Mutating a minibinder against a bacteriophage protein

The target is a bacteriophage protein from the Rhizobium/Agrobacterium group, possibly a single domain: MSEFEINDVKYRAEQLDAMQQFHVARRIAPVIAVVPNVLKSIKGDIGALQPLLEIVGKMPDDDVNYIISECMSVVYRLDGPGYVRVWTRGTNKPMFADMDMTVLLRIVFQVVSDNLLPFMSAGQQASPDQKPA

The starting binder: NKKEEKKEEKKVKKELKEFLKEVEEFLKKERKKGMSEELFEQGMILRNFFDKIIDKVSKKQAKVLFLILIIAIIVIIYMSN

Backbone model:
């Protein structure tokens, strides 16, 4: 559970459950895997970015939408007397008009950061049932 | 249809450029907190590349690009700690 503020609006994010963490982490793992090597080489060769650009070209919209939707699904914001959900599954839209793309990205950053750090440690050990088909 | 799609794309790209400014501010703060000069420079180069290409990519590609940027920033934080 984390609390944060964006544009004077108070947000609260619960933790992703184990299945959500697993499926989100599985989809972002390819990016995590290449970033350190990209950074090490980026000063000497801008071509070092090619693995990231390949992911941009190949990542299905469904994976992108899944990551965003699952992250947003655990987020609430203070609205009047209490906290209200910011997202309804299947809409692919925020429930509040002032939540533009920057707000969405800041929220996703917070949720992934909160759940990614534990998974980065666990990801080194990889779940036995995560085998590719 | 084209008109609405182009208007939305322009709006999203403007918002993403604002997010890139926030990324720059974030990296500067992390440098003050003790992030290495090397990692700071690497992160800034990545951020600046995204800034150069944002106007050249489609709205779909921009969504993926910035999701990747977020994940990269998180990795940078992990490497800094």
């Amino acid at each position: 559970m984390s609390e944060f503020e964006i544009n004077d609006v108070k947000y609260r994010a619960e933790q992703l459950d184990a299945m959500q963490q697993f499926h989100v982490a599985r989809r972002i793992a390819p990016v995590i895997a290449v970033v350190p090597n990209v950074l090490k080489s980026i000063k000497g060769d801008i071509g070092a970015l090619q693995p990231l650009l390949e992911i941009v070209g190949k990542m299905p919209d469904d994976d992108v939408n899944y990551i965003i939707s699952e992250c947003m699904s655990v987020v609430y914001r203070l609205d009047g007397p209490g906290y209200v959900r910011v997202w309804t599954r299947g809409t692919n839209k925020p429930m509040f008009a002032d939540m533009d793309m920057t707000v969405l990205l800041r929220i996703v950053f917070q949720v992934v950061s909160d759940n990614l750090l534990p998974f980065m440690s666990a990801g080194q050990q990889a779940s036995p049932d995560q085998k590719p088909a | 249809n084209k008109k609405e799609e182009k208007k939305e794309e322009k709006k999203v790209k403007k918002e993403l450029k604002e997010f890139l400014k926030e990324v720059e501010e974030f990296l500067k703060k992390e440098r003050k907190k003790g992030m290495s000069e090397e990692l700071f420079e690497q992160g800034m180069i990545l951020r600046n590349f995204f800034d150069k290409i944002i106007d050249k990519v489609s709205k779909k590609q921009a969504k993926v690009l910035f999701l990747i940027l977020i994940i990269a920033i998180i990795v940078i934080i992990y490497m800094s700690n």

All structures and binding effects here are computed, not measured.

1. Q: With the starting binder as the template, what does V12→H + F19→H do in helix 1? A: Predicted binding is reduced. H12 gains contact with target M101, but H19 keeps only target L105, whereas phenylalanine also reaches R106. Binder E22 loses its salt bridge to that arginine too. Histidine may be too polar to replace the phenyl ring.

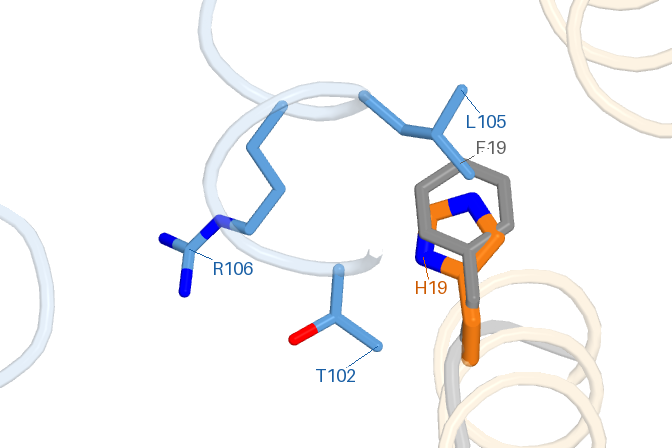
F19→H beside target T102, L105 and R106, with the old side chain gray, the new one orange and target residues blue. In every panel, a dashed line is a polar contact in that particular model; the text counts only contacts that most of the models share.

2. Q: What about Q42→D + M79→Y, in helices 2 and 3? A: Predicted affinity decreases sharply. D42 forms a salt bridge with target K43, but binder E38 and E41 lose theirs, and glutamine's hydrogen bond to the target L39 backbone disappears. Y79 gives up methionine's contacts with target P36 and L39. Either mutation could be responsible.

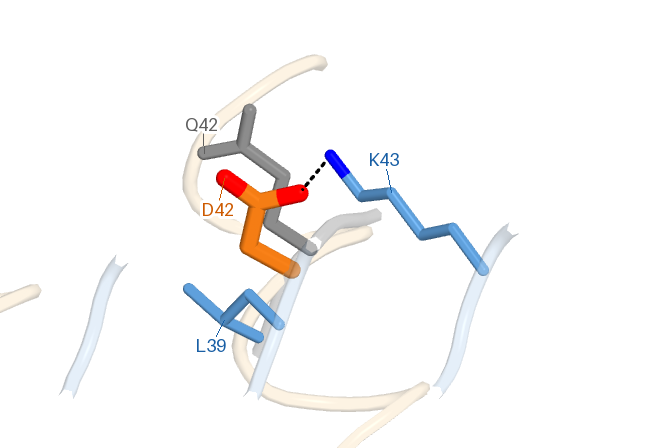
Q42→D near target L39 and K43, with the old binder overlaid on the new pose.

3. Q: How do two tyrosines fare, L46→Y + K60→Y, in the same helices? A: This mutant is predicted to bind far worse. In the template, L46 touches target L39 and I42, while K60 pairs with target D61. The mutant cannot be placed reliably, so crowding and lost charge pairing are only guesses.

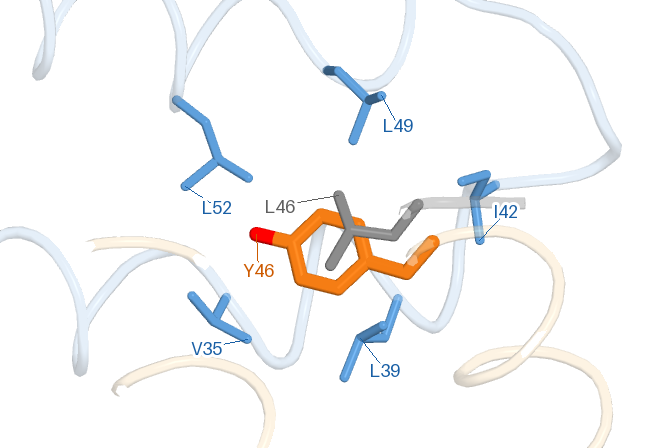
L46→Y among target V35, L39, I42, L49 and L52.

4. Q: What follows from F49→Q in helix 2 + I74→V in helix 3? A: Predicted binding is improved, and this becomes the template. V74 keeps isoleucine's contacts with target F109 and V112 and adds L116, while Q49 largely gives up phenylalanine's contacts with target L49 and L53. Valine may fit this hydrophobic patch better, but neither mutation is tested alone.

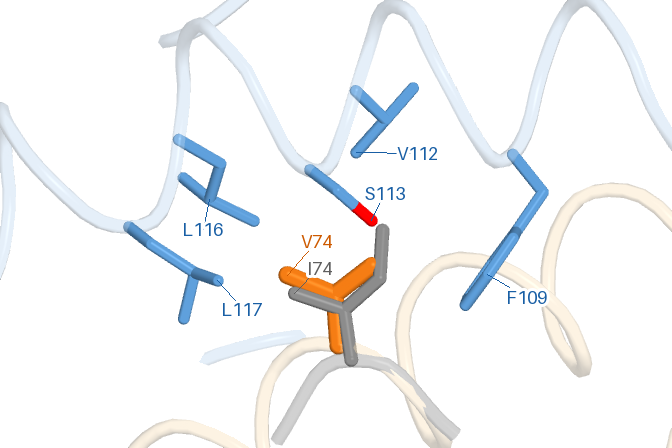
I74→V beside target F109, V112 and L116.

5. Q: How does helix 3 take K63→P + F66→M + I70→M + Y78→F? A: Predicted binding is much weaker. M66 and F78 add contacts and M70 keeps isoleucine's, but P63 loses lysine's hydrogen bond to target N65. Binder E15 and L16 also let go of target M101. Proline, lacking a backbone NH, may disturb the helix.

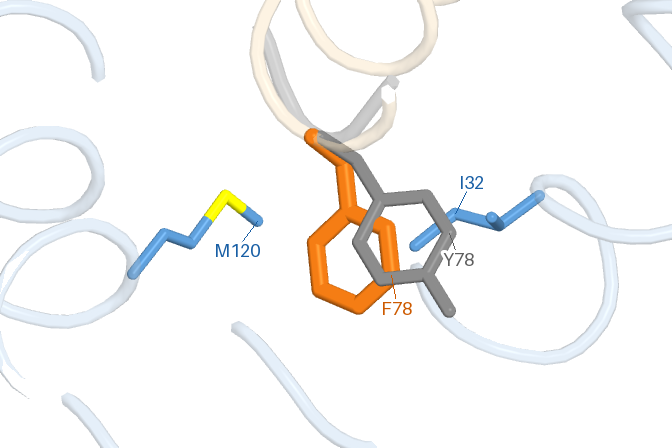
Y78→F near target I32 and M120, with the old binder overlaid on the new pose.

6. Q: And E15→K + E38→R + Q42→W + F50→M, across helices 1 and 2? A: Predicted affinity decreases. K15 turns a like-charge encounter with target D100 into a salt bridge, and W42 retains the hydrogen bond to target L39. However, M50 leaves target L49, and binder E41 and I45 lose target K43, which R38 does not engage. These losses may outweigh the new bridge.

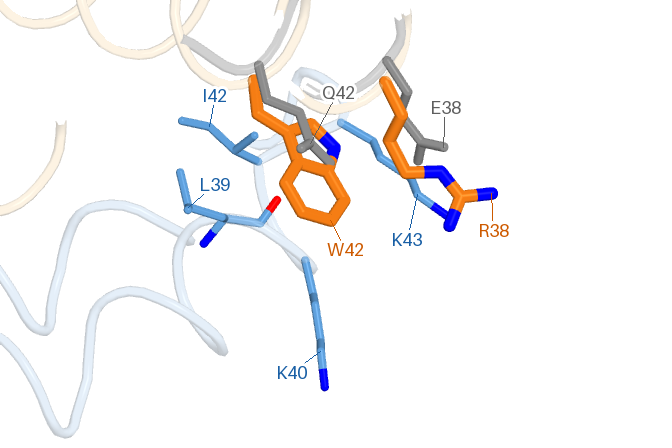
Q42→W + E38→R with target L39, K40, I42 and K43.

7. Q: What do aromatic rings bring to helices 2 and 3 in Q42→F + I71→Y? A: They are expected to reduce affinity greatly. Template Q42 hydrogen-bonds to target L39, and I71 rests against target I28 and V31. Tyrosine may be too bulky there, but the modelled complex is too uncertain to tell.

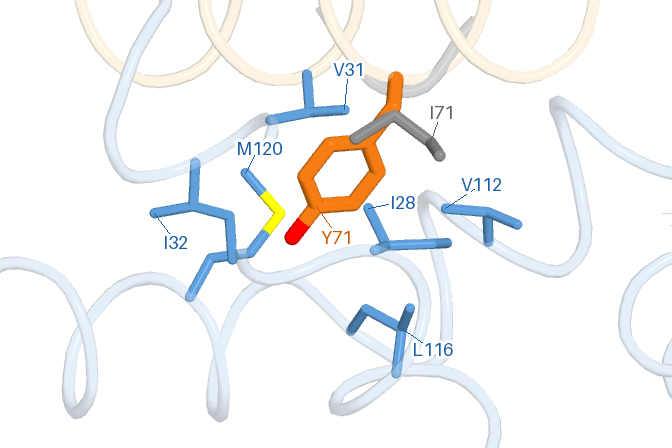
I71→Y among target I28, V31, I32 and V112.

8. Q: What happens with L65→F + V74→T in helix 3? A: Predicted binding is weaker. Binder position 65 only grazes the target either way. T74 keeps target V112 and L116 but loses F109, and binder K60 loses its salt bridge to target D61. Both losses may contribute.

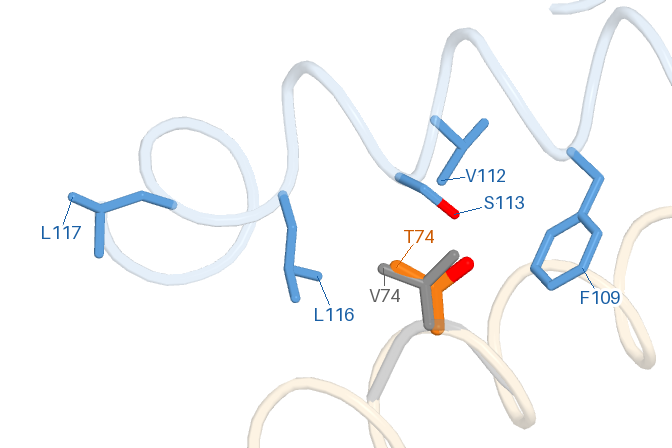
V74→T beside target F109, V112 and L116.

9. Q: What if histidine returns to helix 1 and isoleucine to helix 3, F19→H + V74→I? A: Predicted binding is greatly reduced, with no trustworthy arrangement to inspect. Both mutants carrying H19 fare worse, suggesting that F19's packing against target L105 and R106 matters, though neither isolates it.

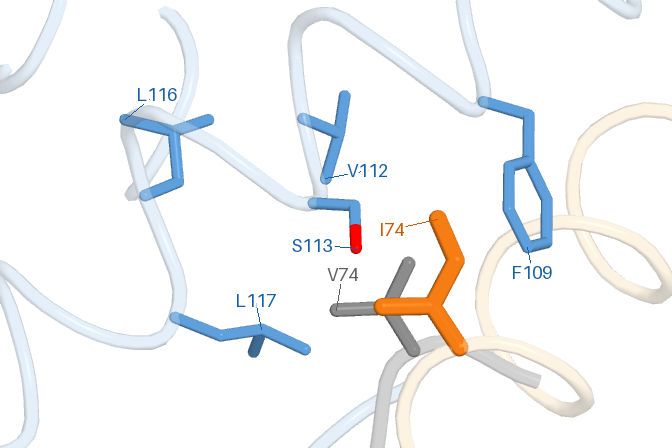
V74→I with target F109, V112 and L116.

10. Q: How about neighbors in helix 3, V74→Q + V75→A? A: The mutant is predicted to bind much worse. Q74 keeps valine's contacts and adds a hydrogen bond to the target F109 backbone, but A75 no longer reaches target I32, and helix 1 sheds contacts. The new bond apparently cannot repay the lost packing.

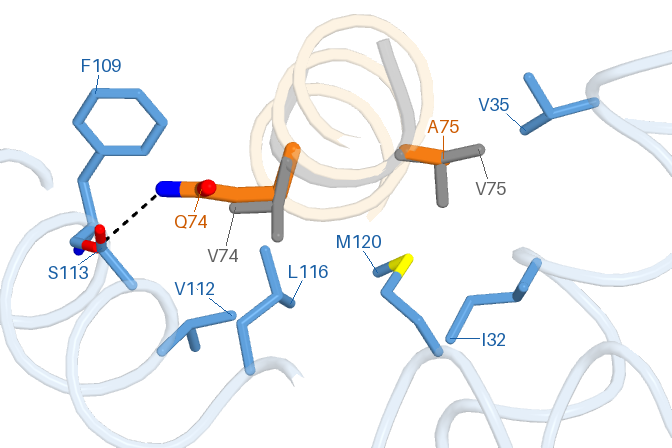
V74→Q + V75→A near target I32, V35, F109 and S113.

11. Q: What comes of E15→Q + F26→I + I70→T + Y78→K, in helices 1 and 3? A: Predicted affinity increases, and all four enter the template. Q15 removes a negative charge beside target D100 while preserving hydrogen bonds to target M101 and T102. I26 and T70 still touch target F109, and K78 trades target M120 for L117. Relief of repulsion is plausible, though no single mutation can take the credit.

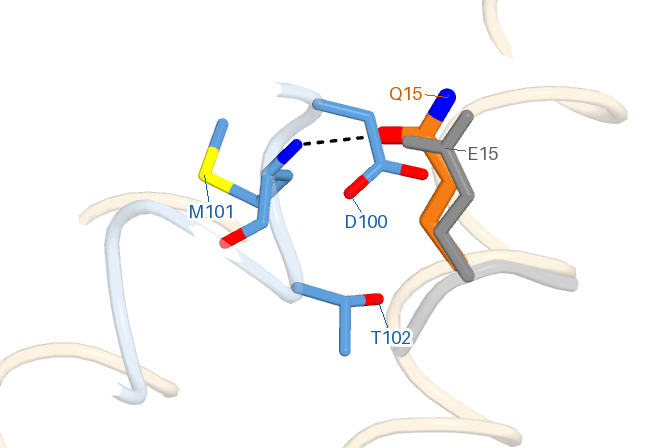
E15→Q beside target D100, M101 and T102.

12. Q: What does V64→K + M79→L do in helix 3? A: Predicted binding is essentially unchanged, so the template stays. Valine offers only packing, whereas K64 adds a salt bridge to target D61 and hydrogen bonds to the target backbone. L79 leaves target P36 and L39 for M120. Gain and loss may cancel.

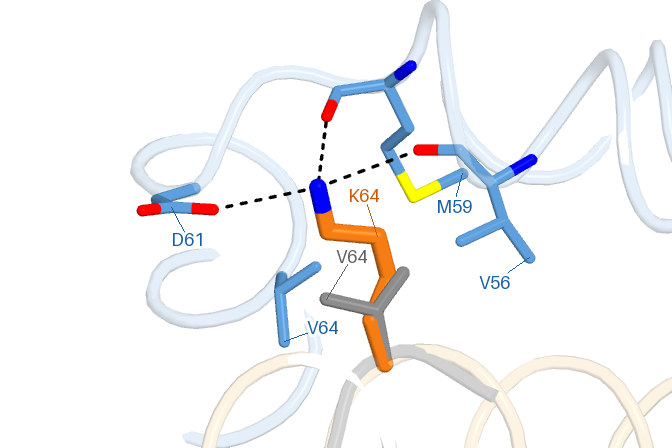
Binder V64→K with target V56, M59, D61 and V64.

13. Q: And Q15→L in helix 1 + K60→H in helix 3? A: Predicted affinity decreases steeply. L15 touches target T102 but loses the hydrogen bonds to it and M101. H60 replaces the salt bridge to target D61 with a hydrogen bond. One or both of the original polar interactions probably matter.

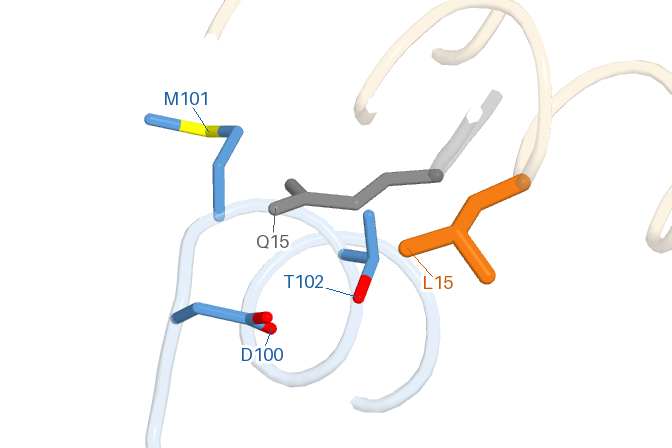
Q15→L near target D100, M101 and T102.

14. Q: How does K63→I + V64→K, shifting a lysine along helix 3, fare? A: Predicted binding is stronger, giving a new template. I63 keeps target M101 but drops target V64 and N65. K64 again pairs with target D61 and hydrogen-bonds to the target M59 backbone. The difference from mutant 12 could reflect the hydrophobic I63, the retained M79, or both.

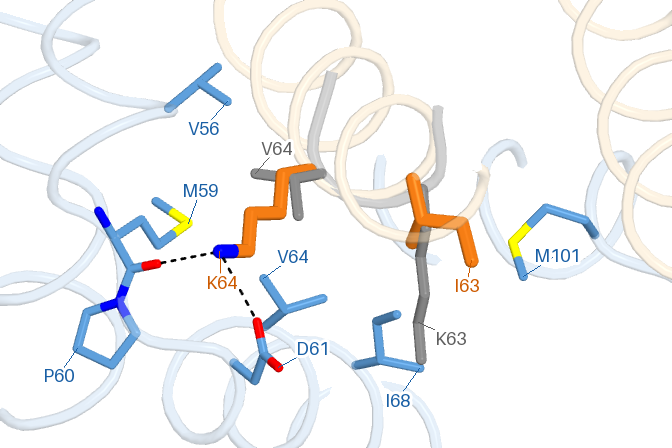
Binder K63→I + V64→K among target V56, M59, D61 and M101.

15. Q: What about I26→V in helix 1 + I68→P in helix 3? A: Predicted binding is far weaker. V26 scarcely reaches target F109, P68 loses target I55 and M59, and binder Q15 loses its hydrogen bonds. Shorter side chains and a helix strained by proline are likely contributors.

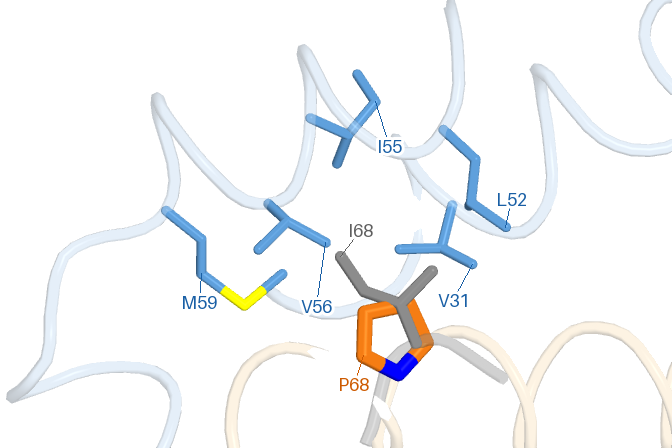
Binder I68→P among target V31, L52, I55, V56 and M59.

16. Q: What do amides do in helices 1 and 3, with E22→Q + V74→N? A: They leave predicted binding about unchanged, and the template stands. Binder position 22 remains peripheral. N74 keeps valine's contacts and adds hydrogen bonds to target F109 and S113, while binder K78 loses its own to the latter. The cost of burying an amide may also offset the gain.

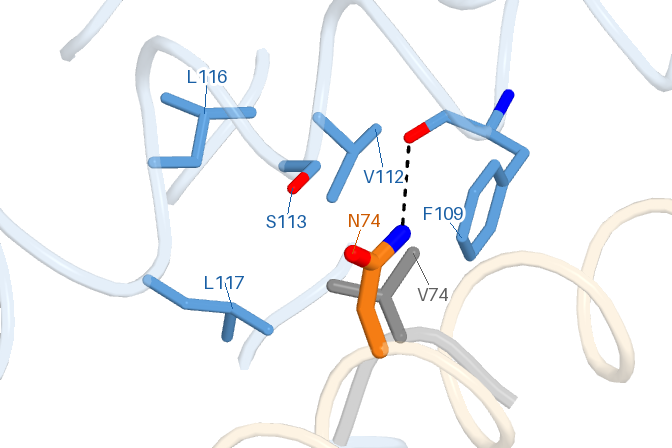
V74→N beside target F109, V112, S113 and L117.

The best design is mutant 14, carrying E15→Q + F26→I + F49→Q + K63→I + V64→K + I70→T + I74→V + Y78→K, and it is predicted to bind far better than the start: NKKEEKKEEKKVKKQLKEFLKEVEEILKKERKKGMSEELFEQGMILRNQFDKIIDKVSKKQAIKLFLILTIAIVVIIKMSN

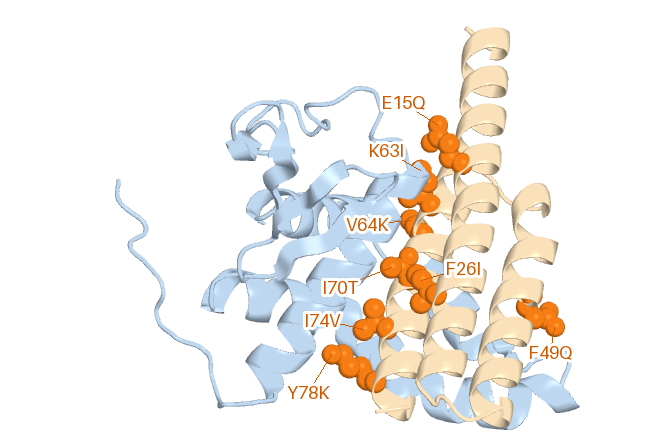
The final complex, with the target pale blue, the binder pale orange and side chains that differ from the start as orange spheres.

What does this target want? The predictions favor a largely hydrophobic face on helix 3. Binder L67, I68, I71 and V75 cover the target surface around V31, V35, V56 and V64, while I76 and M79 meet target L39. Binder I26, T70, I73, V74 and I77 surround target F109, with valine and asparagine both appearing acceptable at 74. Nearby, binder F19 and I63 supply nonpolar contact with target L105 and M101.

Around this core, the predictions favor matched polar groups on the binder: neutral Q15 beside target D100, Q42 at the target L39 backbone, E41 opposite target K43, and lysines 60 and 64 by target D61. Since mutations always come in groups, the cautions are inferences: the predictions disfavor proline in helix 3, histidine at 19, tyrosine at 46 or 71, alanine at 75, and new polar bonds bought at the expense of existing packing.